The target is an acyl-CoA thioester hydrolase from Azospirillaceae.

Target sequence: MSGTANGGTENGGTAEPPAIVTPLRLHRTSVIPEWVDYNGHLSEAYYVLIFGHATDALMDALGMDAAYRKRTGRSLYTVDARIRYLLEVHQGEGLEVRTWIAGADAKRLLVVHRMHRLPASGAGKSASDPIAETELVLLSVGPSADRPNPQAMPFEALVRARIRRIAAAHLDSAPALPGRWTPPERQAERRANHREAPMPT

Starting minibinder sequence: MADFIDKMSADEFLKYLLNLMAANGLSPRTVELYSEFFNSPEKDEEEIEEVFEQFVRDIGLAEELQSEEFKEKIRERLREFAEEKKR

Predicted starting complex, target first:
Amino acid sequence: MSGTANGGTENGGTAEPPAIVTPLRLHRTSVIPEWVDYNGHLSEAYYVLIFGHATDALMDALGMDAAYRKRTGRSLYTVDARIRYLLEVHQGEGLEVRTWIAGADAKRLLVVHRMHRLPASGAGKSASDPIAETELVLLSVGPSADRPNPQAMPFEALVRARIRRIAAAHLDSAPALPGRWTPPERQAERRANHREAPMPT
Amino acid sequence: MADFIDKMSADEFLKYLLNLMAANGLSPRTVELYSEFFNSPEKDEEEIEEVFEQFVRDIGLAEELQSEEFKEKIRERLREFAEEKKR
């Protein structure tokens, strides 16, 4: 029984868009032999690589896929990153990255990724505790007519619209990474010169 | 020349545009962005113009878009579509 009353469009043409998944779960992988050090632990550099792959998956989800980038010359550059390494993982362990858009303006995104263990099969739910997390600032860039390097520029309207929907849905749940450790000398100097909220421990 | 657009329902018009985009090589992700935008309830005239300009950039080599009359008909229909969603 087909029963299609809406003329065969996937969402009925003018129907409301689907709800935003929170957090996004766009990237799964396994720790391969090439990524481990002599102790069998995932090497520091490959945590960064895995987060980079999750950012690529986010770009795809935003409509900035390979075809878009080739057509427009536009991309996202990571211009700031904080990474926290929380737990060791070993060869063969499965991983899932959870992704939030924690904020955005006309040309920047604040993105949080958290890396979580999966069962060795790679199927099923990831563990609740993260093994690593990162907070990234991504900058919208595109071709410059008068410069050799890409220049910062605002997101195109459609990408901007999707970013706004995702950021609005993620607003209440997006985690914040704990504050940076500050050496005692710098903590005393900061308190004497500028008042701020206590940093989380 | 573009009279058939005037006769389309809102659902038919959206489907027509999305099929035109897919036929002219836009990726499924990009087509999905357009669909999401058009189905969103809040749009202003400036956003509609920006999206129309992007649409022309994205598939401006399509045979249909070589006609200024066709492009103006699409622009007009997009404005009508946006007003329908406000109600």
């Amino acid at each position: 029984m087909s029963g299609t009353a809406n003329g065969g469009t996937e969402n009925g043409g003018t129907a409301e868009p689907p709800a935003i998944v929170t957090p996004l779960r766009l990237h799964r992988t396994s720790v391969i032999p090439e990524w481990v050090d002599y102790n069998g632990h995932l090497s520091e550099a490959y945590y960064v690589l895995i987060f980079g792959h999750a950012t690529d998956a986010l770009m795809d989800a935003l409509g900035m896929d390979a075809a878009y980038r080739k057509r427009t010359g536009r991309s996202l550059y990571t211009v700031d990153a904080r990474i926290r390494y929380l737990l060791e993982v070993h060869q063969g362990e499965g991983l899932e990255v959870r992704t939030w858009i924690a904020g955005a303006d006309a040309k920047r995104l604040l993105v949080v990724h958290r890396m979580h263990r999966l069962p060795a099969s790679g199927a099923g739910k990831s563990a609740s505790d993260p093994i690593a997390e990162t907070e990234l600032v991504l900058l919208s860039v595109g071709p410059s007519a008068d410069r050799p390097n890409p220049q910062a520029m605002p997101f195109e309207a459609l990408v901007r619209a999707r970013i706004r929907r995702i950021a609005a849905a993620h607003l209440d749940s997006a985690p914040a990474l704990p504050g940076r450790w500050t050496p005692p000398e710098r903590q005393a100097e900061r308190r004497a010169n500028h008042r701020e909220a206590p940093m989380p421990t | 020349m573009a009279d058939f657009i005037d006769k389309m329902s809102a659902d038919e018009f959206l489907k027509y545009l999305l099929n035109l985009m897919a036929a002219n090589g836009l990726s499924p992700r990009t087509v999905e962005l357009y669909s999401e935008f058009f189905n969103s309830p809040e749009k202003d005239e400036e956003e509609i113009e920006e999206v129309f300009e992007q649409f022309v950039r994205d598939i401006g080599l399509a045979e249909e878009l070589q006609s200024e009359e066709f492009k103006e008909k699409i622009r007009e229909r997009l404005r009508e579509f946006a007003e329908e969603k406000k109600r």

All structures and effects described here are computed predictions, judged at the binding interface rather than measured.

What does S40→A do to the starting binder? Predicted binding is essentially unchanged. Neither serine nor alanine makes steady contact with the target from this loop position, so the starting design remains the parent, the best design so far.

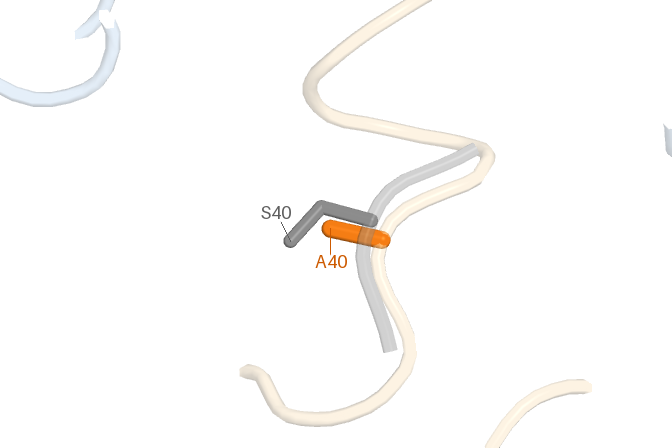
S40→A, with no target residue near enough to draw; close-ups show old side chains in gray, new ones in orange and target residues in blue. The close-ups each come from a single predicted structure, whose polar contacts are dashed; a bond that most other predictions lack is treated as absent in the text.

How does R29→K fare in helix 3? It brings neither a predicted gain nor a loss, and the parent stays. Arginine lies against target G63 and D65, while lysine keeps only D65. Both are long and positive, which may suit this acidic neighbor.

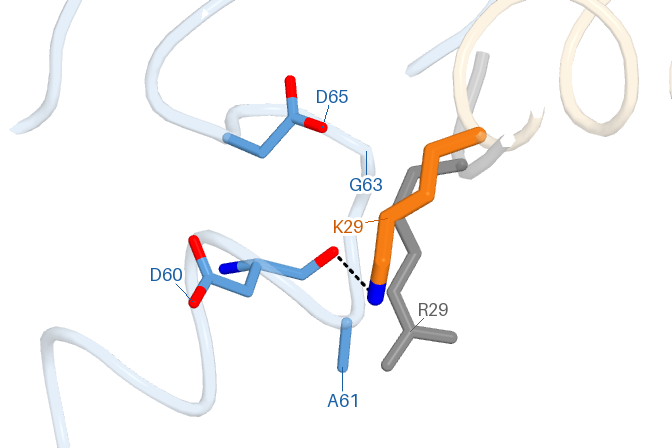
R29→K with target D60, A61, G63 and D65.

What comes of E42→D, in the loop after helix 3? The design is predicted to bind much more tightly and becomes the parent. Glutamate has no steady target contact, whereas aspartate forms a salt bridge and a backbone hydrogen bond with target R164. The charge is the same, so the shorter side chain probably lets the loop fit this arginine better. Binder F37, E47 and V51 also gain contacts with target A161, R164 and A157, respectively.

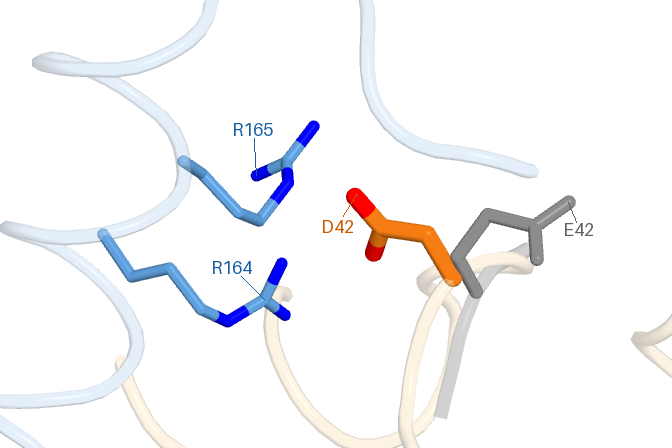
E42→D with target R164 and R165, the old binder laid onto the new pose.

And A22→G, in helix 2? This is a large predicted loss, with no reliable bound arrangement found. A22 has no steady target contact, so the cause may be internal: glycine's flexibility tends to destabilize helices.

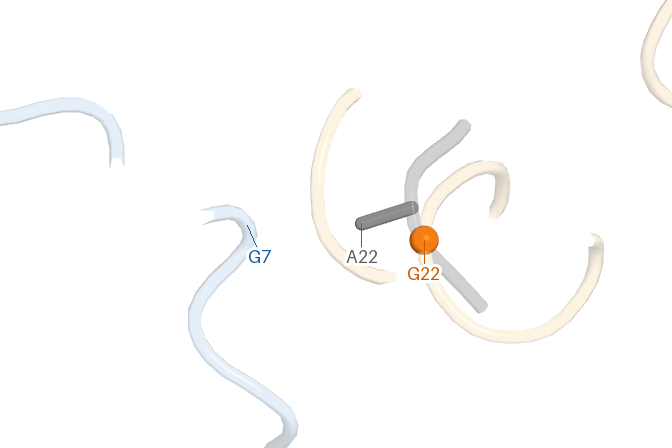
A22→G with target G7, the variant laid onto the parent's pose.

What happens with D11→T/A23→Y? The design is predicted to bind far more weakly. Threonine only grazes target T14, to which D11 hydrogen-bonds, and position 23 has no steady target contact either way. Farther off, binder D42 loses its salt bridge to target R164. That may contribute, but neither mutation can be blamed individually.

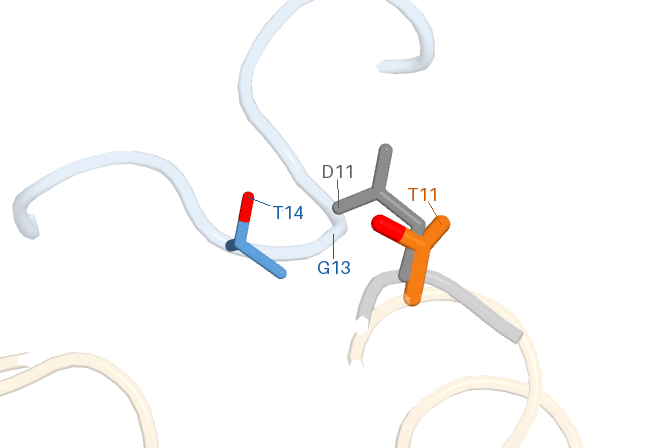
D11→T with target G13 and T14.

How does P28→V/Q54→K compare with the parent? It is a predicted loss. Binder Q54 rests on target E156 and hydrogen-bonds to the backbone of target A157 and L158. Lysine keeps only a contact with L158, and the binder shifts position. The missing amide is a plausible cause, although P28→V, without steady target contact, could alter the start of helix 3.

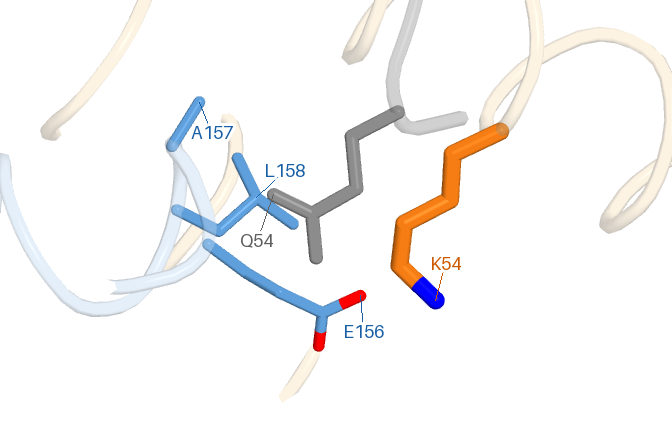
Q54→K with target E156, A157 and L158.

What is the effect of N39→K/P41→S? The pair gives a predicted gain and is carried forward in the new parent. K39 keeps the asparagine's hydrogen bond to the backbone of target G13 and its contact with T14, but leaves A15. Where proline simply rests on target E16, S41 hydrogen-bonds to it, helped perhaps by a hydroxyl and a backbone NH that proline lacks.

Binder S40 now touches target P17, and binder K85 forms a salt bridge with target E16, while binder D11 and L14 lose their contacts with this target loop. The two mutations are not tested separately, so they share the credit.

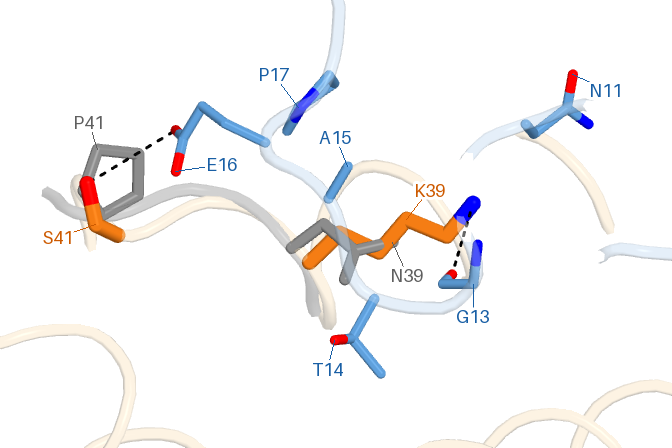
N39→K/P41→S with target N11, G13, T14, A15, E16 and P17.

Does K15→R make a difference? Predicted binding stays level, and the parent is kept. The mutation preserves the charge at a helix 2 position where neither residue steadily touches the target.

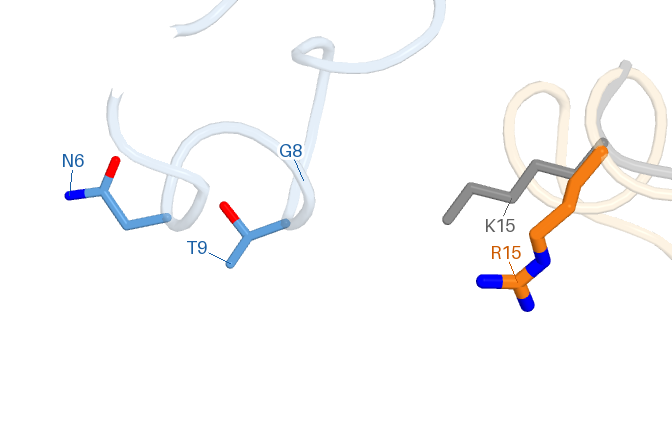
K15→R with target N6, G8 and T9.

What about K15→R/S40→A together? This design is predicted to bind more weakly. R15 still has no steady contact, and A40 rests on target P17 just as serine does, while binder R29 loses touch with target D65. Each mutation was neutral alone, but S40→A was tested before this loop position met the target. The serine hydroxyl may matter in the new setting, though the contacts do not show how.

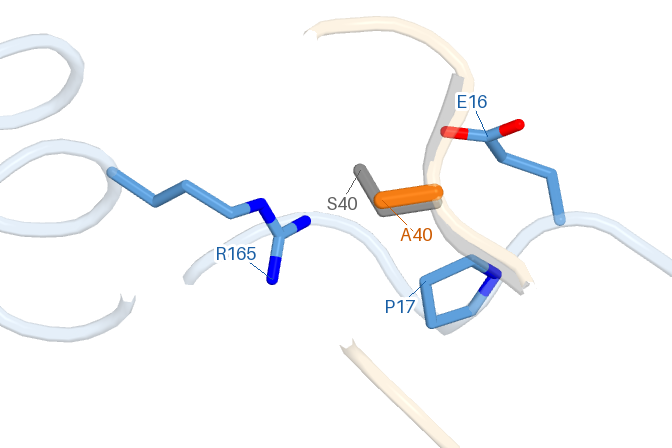
S40→A with target E16, P17 and R165.

How does helix 3 respond to T30→I/L33→N? The result is a predicted loss. Binder L33 lies against target G63, L158 and R162. Asparagine gives up G63 and adds a hydrogen bond to the backbone of target L62. I30 touches target G63, whereas threonine only brushes R71 and L158. Binder L26 and R29 also lose contact with target R71 and D65, respectively. A polar amide probably suits the surface around L158 less well than leucine does, but the mutations' effects cannot be separated.

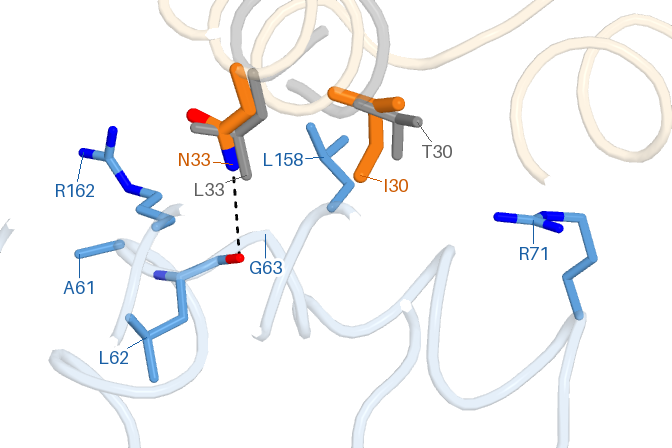
T30→I/L33→N with target A61, L62, G63, R71, L158 and R162.

What does F81→Y do in helix 5? It is predicted to weaken binding. Both rings touch target T14, but with tyrosine, binder K39 loses its hold on target G13 and T14, and binder S40 leaves target P17. The added hydroxyl may disturb how this target loop sits on the binder.

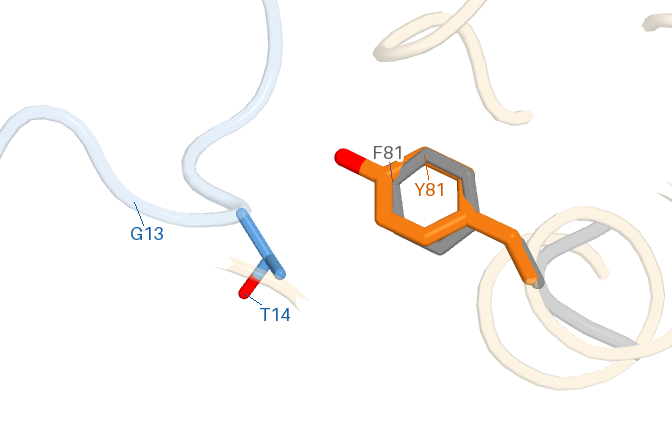
F81→Y with target G13 and T14.

Where does K15→R/K43→T leave the design? It is predicted to bind more weakly than the parent. Position 15 still lacks steady contact, and both residues at 43 only skim target R164. Binder K85 loses its salt bridge with target E16. Since K15→R is neutral alone, suspicion falls on K43→T or the combination, though the local contacts offer no explanation.

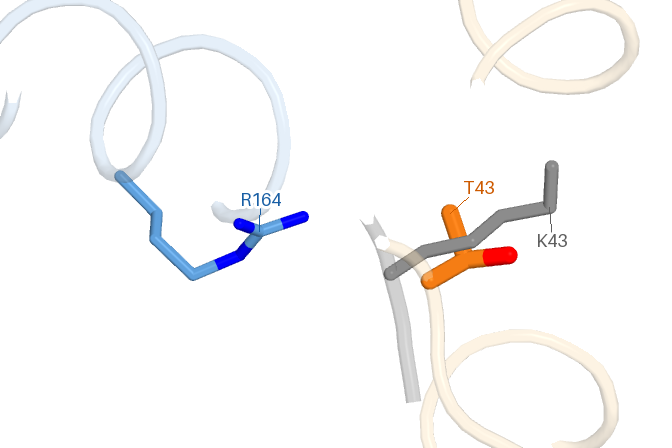
K43→T with target R164.

What follows from combining L33→N/F81→Y? A predicted loss follows. N33 again trades target G63 for a hydrogen bond to the L62 backbone, and Y81 still touches target T14. Binder L26, K39 and S40 lose contacts with target R71, G13 and P17, respectively. F81→Y is unfavorable alone, so the asparagine's share remains uncertain.

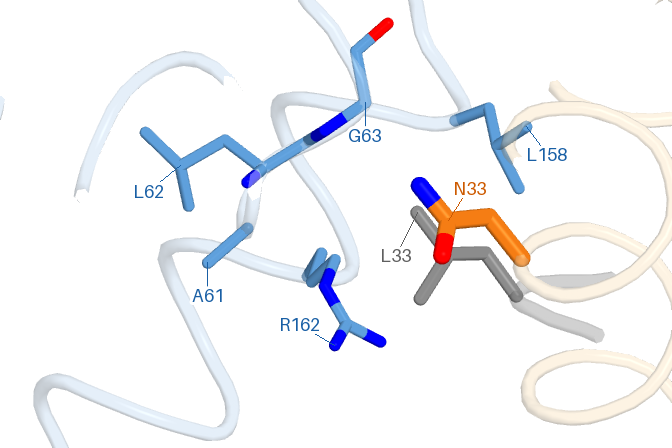
L33→N with target A61, L62, G63, L158 and R162.

How is L61→P received? Predicted binding is about the same, and the parent stays. Neither residue makes steady target contact from this loop. Binder K39 loses its hydrogen bond to target G13, which suggests that this bond alone is not decisive.

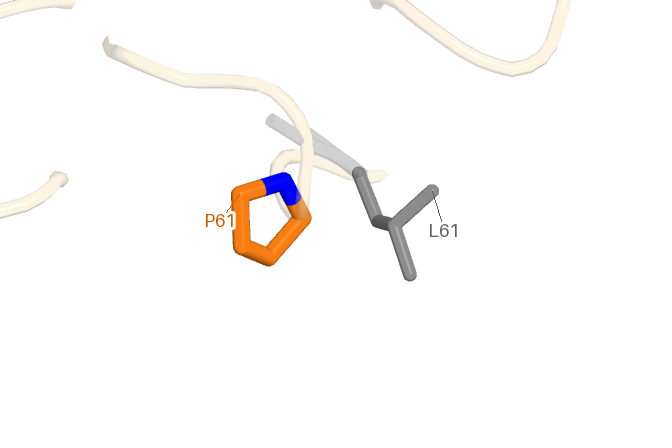
L61→P, with no target residue near enough to draw.

And K15→R/F81→Y? The design is predicted to bind more weakly. R15 has no steady contact, Y81 no longer holds against target T14, and binder K39 loses its bond to target G13. The tyrosine is the likelier cause, given how each mutation behaves alone.

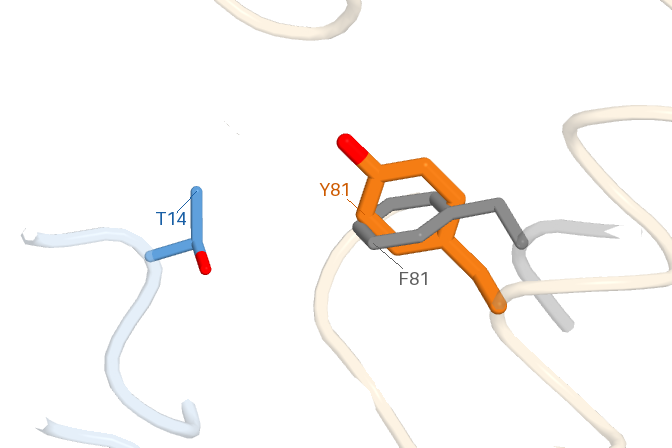
F81→Y with target T14.

What does R29→H change? It produces a large predicted loss. In this parent, binder R29 hydrogen-bonds to the backbone of target D60 and A61 and rests on A61 and D65, despite the like charge of target R162 nearby. Histidine touches target D60 and hydrogen-bonds to D65 but loses both backbone bonds. Binder K39 and S40 also lose their contacts with the target loop. Since lysine was tolerated in the starting design, the shorter, mostly uncharged histidine may lack the reach or charge this site favors.

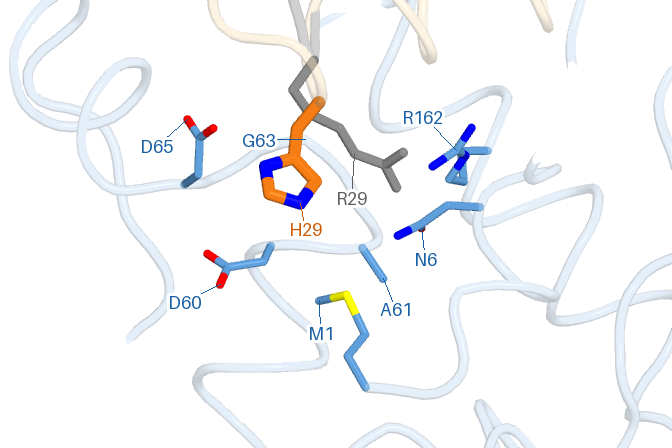
R29→H with target M1, N6, D60, A61, G63, D65 and R162.

Which design comes out best? It is N39→K/P41→S/E42→D, which has a confidently modelled interface and is predicted to bind much more tightly than the start.

Final sequence: MADFIDKMSADEFLKYLLNLMAANGLSPRTVELYSEFFKSSDKDEEEIEEVFEQFVRDIGLAEELQSEEFKEKIRERLREFAEEKKR

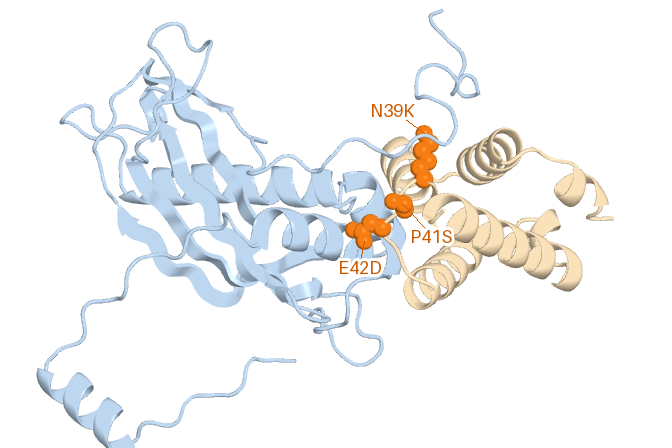
The final complex, with the target in pale blue, the binder in pale orange and side chains that differ from the start as orange spheres.

What does this target want from a binder? The predictions favor nonpolar side chains around target L158, supplied by binder L33, Y34, F37 and V51, with the Q54 amide bonding to the adjacent backbone. Acidic residues meet the surrounding arginines: binder E36 pairs with target R162, E50 with R160, D58 with R71, and D42 and E47 with R164. Of these, only position 42 is tested, and aspartate there is strongly favored over glutamate.

The predictions also favor a long, positive side chain at binder position 29, beside target D60 and D65. The target loop from G13 to P17 is held by binder K39, S40, S41, F81 and K85, with K39 and S41 favored as a pair.

They argue against glycine at 22, histidine at 29 and tyrosine at 81. With less certainty, because these appear only in combinations, they also disfavor threonine at 11 or 43, tyrosine at 23, valine at 28, isoleucine at 30, asparagine at 33, lysine at 54, and alanine at 40 once that position meets the target.